# Substitutions in a nanobody against a DUF3343 protein

The target is a DUF3343 domain-containing protein from Eubacteriales.

Target sequence: MKTQFITGSITYAIRGRDLLRKHGFKARMEKTPNHLDRVGCGYSIIVEGDADKAEEVLRNARVKILGKIKLN

Starting nanobody, numbered sequentially: EVQLVESGGGVVQPGGSLRLSCAASGFTFSDNNNYWYRQAAGIERELIASIRSSGSTHYVKSVKGRFTISRDNSENTMYLQMNSLRAEDTGLYYCATLIYDRRRGLWELHWGQGTLVTVSS

Every structure and binding outcome described here is computed rather than measured.

## F29->L

Problem: What consequence does F29->L have for binding?

Solution: Essentially none is predicted, so the starting design remains the incumbent, the best so far. Neither side chain at this CDR1 position makes steady contact with the target.

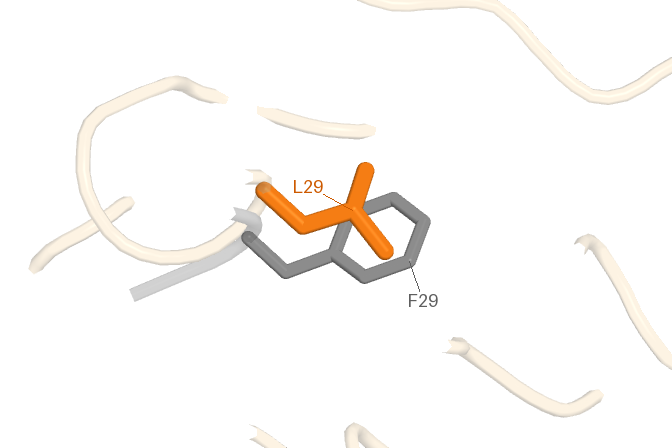
F29->L, with the old side chain gray and the new one orange; target residues, blue in other close-ups, are too distant to appear. Each close-up shows one of several predicted models, with close polar atoms joined by dashes; a bond that most other predictions lack is treated as absent in the text.

## W107->L

Problem: Would the W107->L mutant be preferred over the incumbent?

Solution: No, the incumbent is predicted to bind far better. In CDR3, W107 rests against target R38 and V39, while its backbone hydrogen-bonds to that of target L66 and K68. With leucine, no reliable complex emerges, suggesting that the shorter, branched side chain cannot support this arrangement.

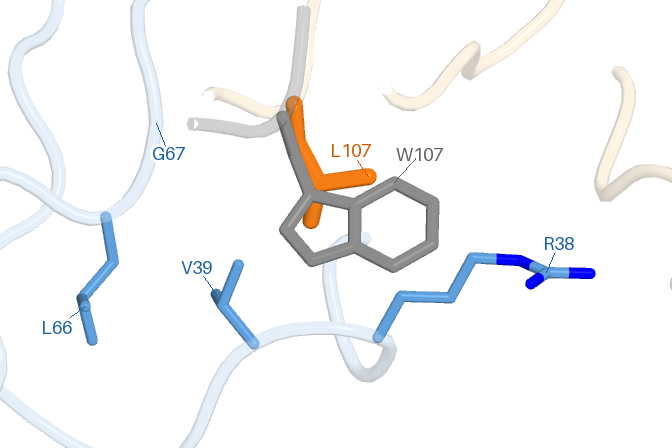
W107->L beside target R38, V39, L66 and G67.

## N33->D, R52->N and G105->N

Problem: If built, would a mutant with N33->D, R52->N and G105->N beat the incumbent?

Solution: Most likely yes, by prediction, and all three substitutions are carried forward. In CDR1, N33 only grazes target R38, whereas D33 lies against it and forms a salt bridge. In CDR2, R52->N gives up a salt bridge to target D37, and CDR3 position 105 stays peripheral. Binder Y35 trades a hydrogen bond to the backbone of target H35 for contact with target L36. The new charge pair is a plausible contributor, but it is not tested alone.

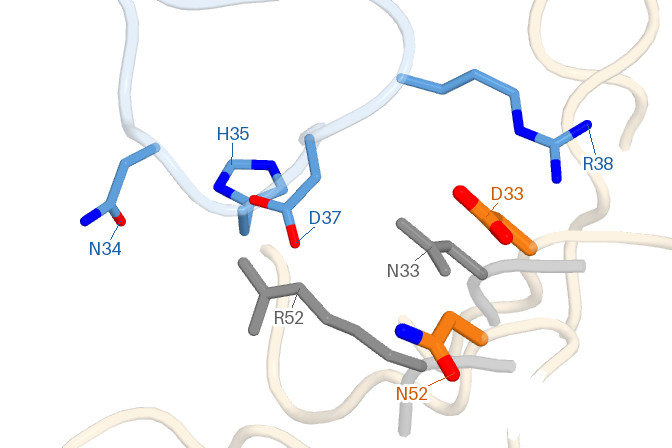
N33->D and R52->N near target N34, H35, D37 and R38.

## H58->E

Problem: How does H58->E affect binding?

Solution: Predicted binding is about the same, and the incumbent stays. H58 in CDR2 only brushes target H35, so little seems to be lost when glutamate makes no lasting contact.

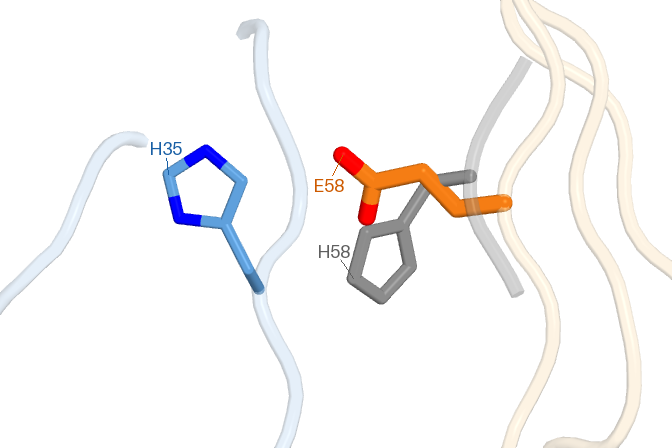
H58->E near target H35.

## R104->Y, W107->A and E108->L

Problem: Would a mutant with R104->Y, W107->A and E108->L be preferred?

Solution: No, the incumbent is expected to bind far better. These CDR3 substitutions remove the side chains that form a salt bridge with target E55, cover target R38 and V39, and lean on target K68. The mutant cannot be placed with confidence, and the blame cannot be divided among the three.

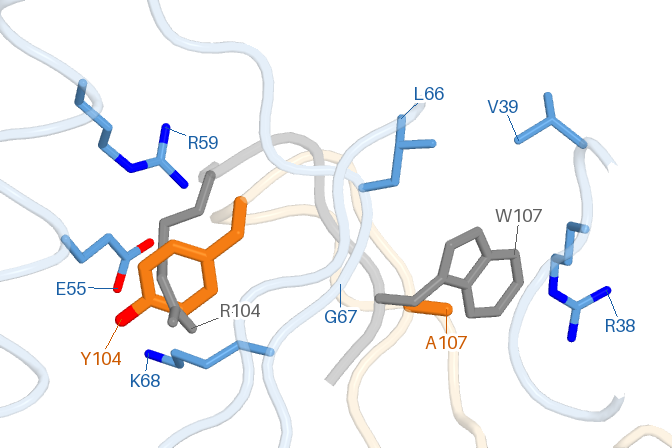
W107->A and R104->Y among target residues including R38, V39, E55 and R59.

## L98->F

Problem: Assuming the L98->F mutant were built, would it outdo the incumbent?

Solution: Most likely, yes: modelled binding improves, and it becomes the incumbent. In CDR3, L98 touches only target V39, while F98 reaches target L36 and I69 as well. The larger ring probably fills this hydrophobic patch better. Hydrogen bonds also appear from binder D33, N52 and W111 to target R38, D37 and K70 respectively, although binder R45 loses one to target L71.

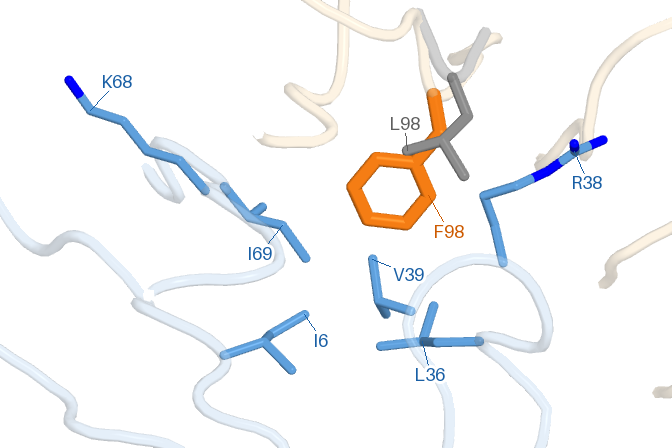
L98->F among target I6, L36, R38, V39, K68 and I69.

## Y35->H, S53->L and W107->E

Problem: What do Y35->H, S53->L and W107->E together do to binding?

Solution: Predicted binding weakens, so the incumbent stays. Binder Y35 sits against target L36, which histidine hardly reaches, and S53->L loses a glancing contact with target R38. Binder E107 keeps the backbone hydrogen bonds and gains a salt bridge to target R38, but loses tryptophan's packing there and on target V39. Binder D31, D33 and N52 also lose hydrogen bonds. The added charge pair apparently cannot offset these losses.

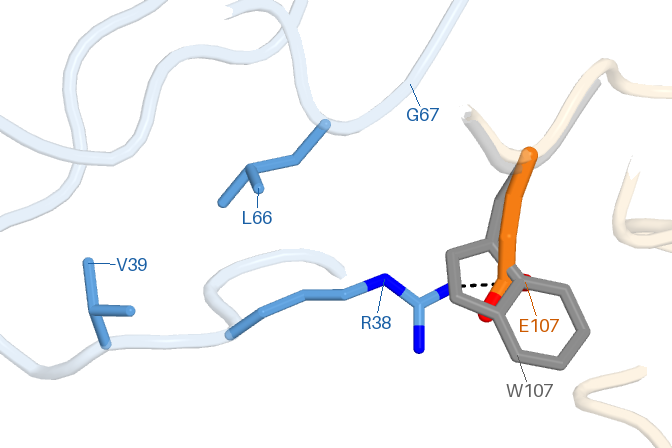
W107->E beside target R38, V39, L66 and G67.

## D31->E

Problem: Would the D31->E mutant be favored over the incumbent?

Solution: No, neither is predicted to bind better, and D31 stays. This CDR1 residue hydrogen-bonds to target R38 through its backbone, which glutamate does too.

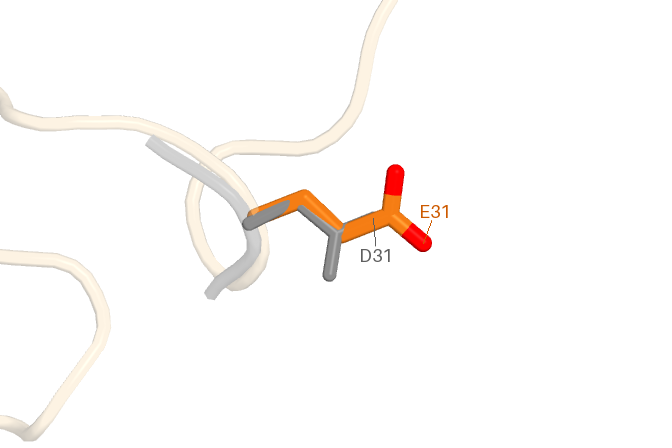
D31->E, with no target residue near enough to draw.

## N52->R and L106->F

Problem: If built, would a mutant with N52->R and L106->F beat the incumbent?

Solution: Probably not; they are computed to be even, and neither substitution is kept. Binder R52 turns a hydrogen bond with target D37 into a salt bridge. In CDR3, L106 touches target I65, and F106 adds target E55, L66 and K68. Binder D33 loses its hydrogen bond to the backbone of target R38, but the contacts do not clearly explain the tie.

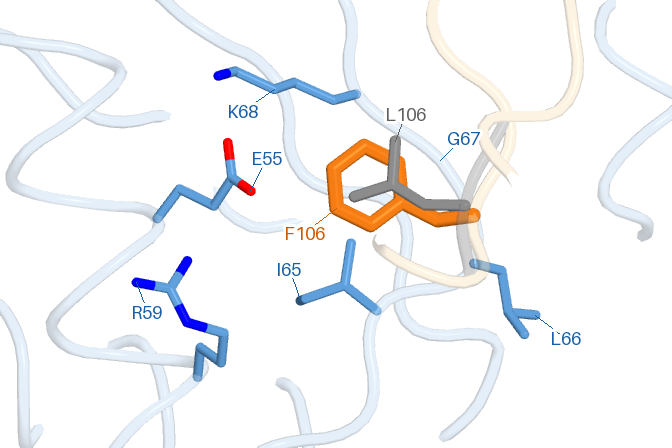
L106->F among target residues including E55, I65, L66 and K68.

## H58->Y and W107->Y

Problem: What consequence do H58->Y and W107->Y have for binding?

Solution: Little or none is predicted, and the incumbent stays. Binder Y58 rests on target H35 as histidine now does, and binder S53 gains a hydrogen bond to target R38. Binder Y107 preserves both the backbone pairing and the contact with target R38 and V39, suggesting that another aromatic ring can replace tryptophan.

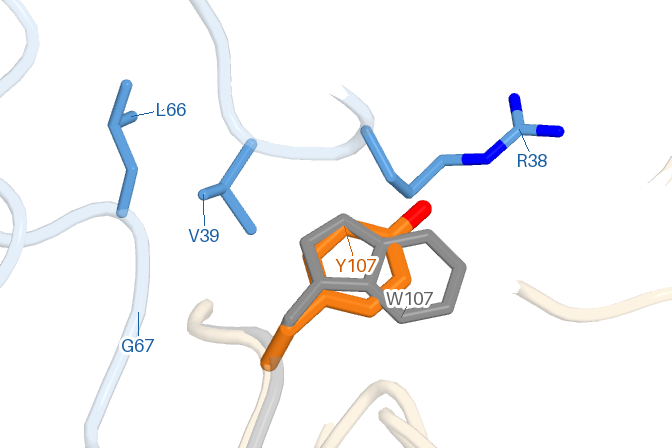
W107->Y beside target R38, V39, L66 and G67.

## F98->I and R104->K

Problem: Would a mutant with F98->I and R104->K be preferred?

Solution: No, the incumbent binds far better in the prediction. Binder I98 touches target R38 instead of the L36, V39 and I69 that phenylalanine covers, and binder D33 and N52 lose hydrogen bonds. Binder K104 keeps the salt bridge to target E55. Vacating the hydrophobic patch is a likely cost, though either substitution could contribute.

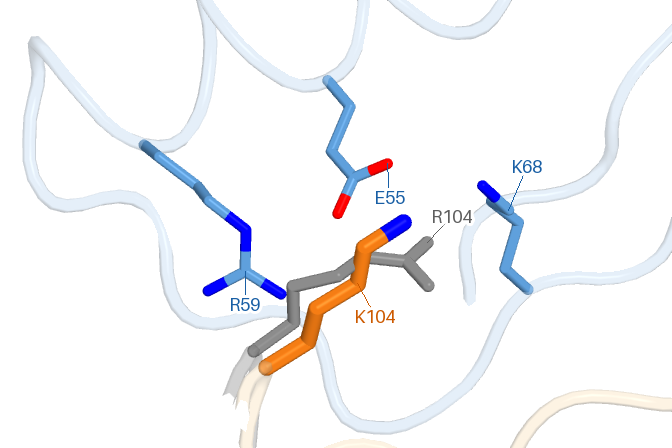
R104->K near target E55, R59 and K68.

## D31->N, Y35->D and E108->R

Problem: Would a mutant built with D31->N, Y35->D and E108->R surpass the incumbent?

Solution: Probably not; it is predicted to fall far short, with no dependable binding geometry. Y35->D puts a charge where a ring meets hydrophobic target L36, and E108->R may repel target K68. Binder D31 contacts target R38 through its backbone, so its replacement may matter less. These are inferences from the incumbent's contacts.

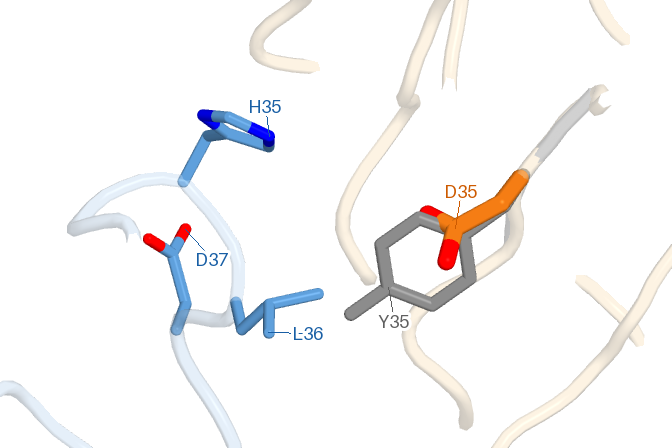
Y35->D, overlaid on the incumbent's pose, with target H35, L36 and D37.

## R104->K

Problem: What does R104->K alone do to binding?

Solution: Predicted binding becomes weaker, so R104 stays. Both side chains form a salt bridge with target E55, and lysine even adds packing there and a backbone hydrogen bond to target R59, so the contacts do not explain the loss. The drop is larger when F98->I accompanies it, implying that isoleucine does harm of its own.

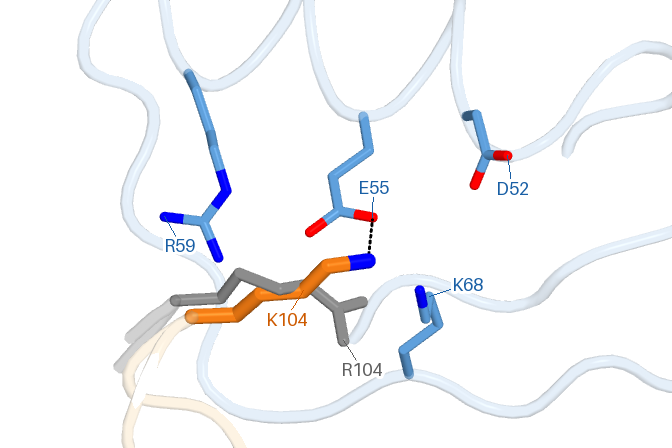
R104->K near target D52, E55, R59 and K68.

## W107->R and L109->M

Problem: Would a mutant with W107->R and L109->M be preferred over the incumbent?

Solution: Yes, it is predicted to bind better, and both substitutions are carried forward. Binder R107 loses contact with target V39 but keeps the backbone pairing and lies against target R38 despite their like charges. In CDR3, M109, like leucine, touches target I69 and pairs with the backbone of target K68.

Elsewhere, binder F98 reaches target I6 and G67, and binder Y35 regains its hydrogen bond to target H35, while binder D31 and D33 lose some contact with target R38. The gain may reflect this resettling, and neither substitution can be credited alone.

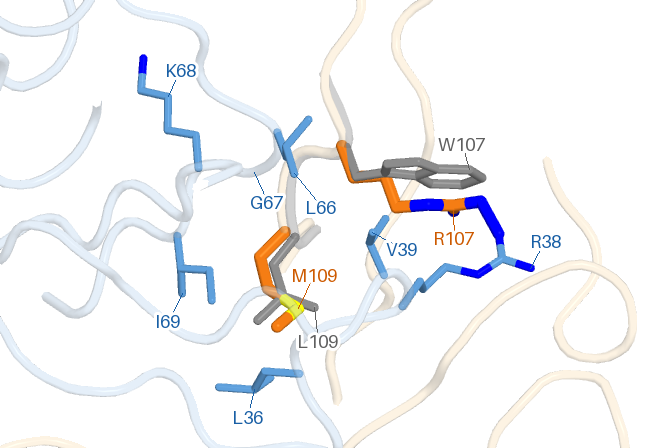
W107->R and L109->M among target residues including R38, V39, K68 and I69.

## F98->W and L106->K

Problem: If built, would a mutant with F98->W and L106->K beat the incumbent?

Solution: Probably not; its predicted binding is far worse, and no trustworthy complex emerges. Tryptophan may be too bulky for the space binder F98 occupies against target I6, G67 and I69. L106->K also brings a charge to a contact with nonpolar target I65 and L66. Either could be responsible.

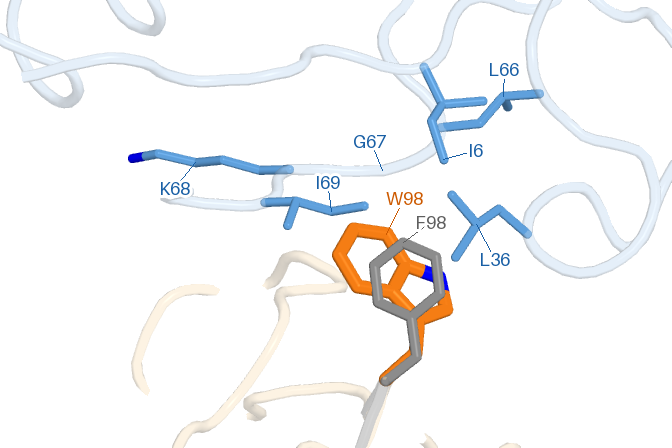
F98->W, overlaid on the incumbent's pose, among target residues including I6, L36, G67 and I69.

## R107->D and M109->E

Problem: How do R107->D and M109->E affect binding?

Solution: It is predicted to become far weaker, so the incumbent stays. Acids might seem suited to target R38 and K68, yet the mutant finds no convincing placement. Aspartate may be too short to lie along target R38 as arginine does, and glutamate is probably a poor replacement for methionine against target I69.

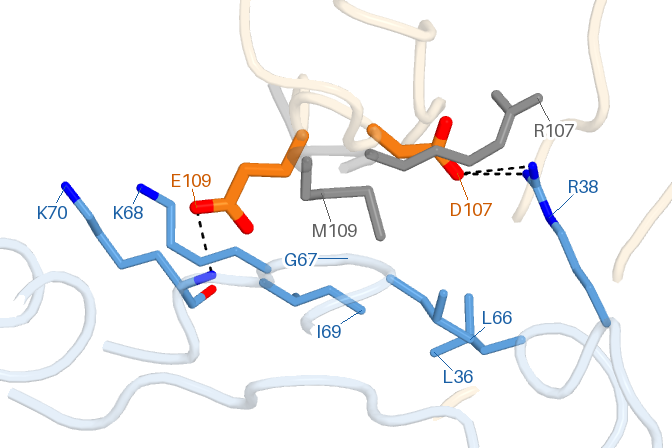
R107->D and M109->E among target residues including R38, K68, I69 and K70.

## Y35->N and R104->Y

Problem: Would a mutant with Y35->N and R104->Y be favored?

Solution: No, the incumbent is expected to bind far better. Binder N35 only skims target H35, losing tyrosine's hydrogen bond to that backbone and its contact with target L36. Binder Y104 rests on target R59 and makes a backbone hydrogen bond to it, but has no charge to pair with target E55. Both losses plausibly contribute.

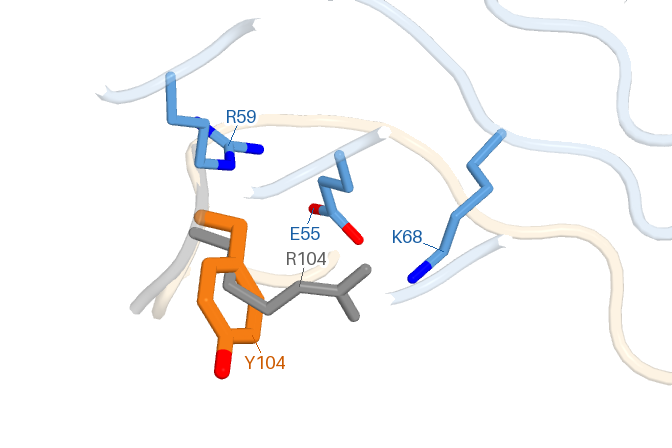
R104->Y near target E55, R59 and K68.

## The final design and what the target wants

The best design carries N33->D, R52->N, L98->F, G105->N, W107->R and L109->M. It is predicted to bind far better than the start, with a confidently modelled interface.

Final sequence: EVQLVESGGGVVQPGGSLRLSCAASGFTFSDNDNYWYRQAAGIERELIASINSSGSTHYVKSVKGRFTISRDNSENTMYLQMNSLRAEDTGLYYCATFIYDRRRNLREMHWGQGTLVTVSS

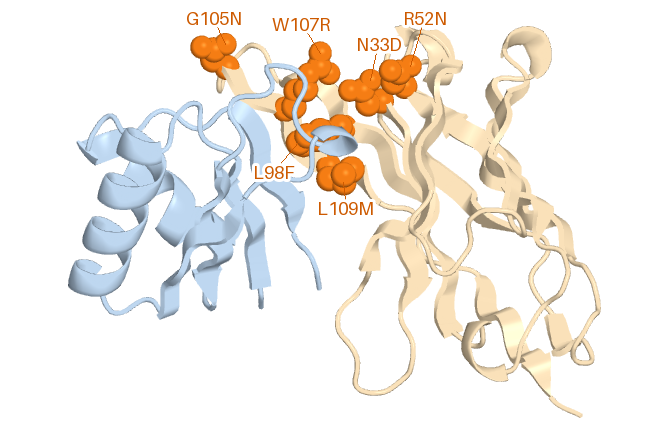
The final complex, with the target pale blue, the binder pale orange and the substituted side chains as orange spheres.

The predictions favor a CDR3 whose backbone at positions 107 and 109 pairs with target L66 and K68. At binder 107 they favor a long or aromatic side chain that can lie against target R38, such as arginine, tryptophan or tyrosine. At binder 109, methionine or leucine covers target I69. The clearest single preferences are phenylalanine at 98, in the hydrophobic patch around target I69, and arginine at 104, facing target E55, where even lysine falls short.

Outside CDR3, the favored designs keep Y35 against target H35 and L36 and pair D33 with target R38. Framework E44, R45, L47 and W111 also touch the target, though none is varied. Binder positions 29, 31, 52 and 58 appear more tolerant.

The predictions argue against leucine at binder 107 and isoleucine at 98. With less certainty, because the substitutions come in groups, they also disfavor tryptophan at 98, smaller polar residues at 35, tyrosine at 104, alanine at 107, acids at 107 or 109, and positive charges at 106 or 108.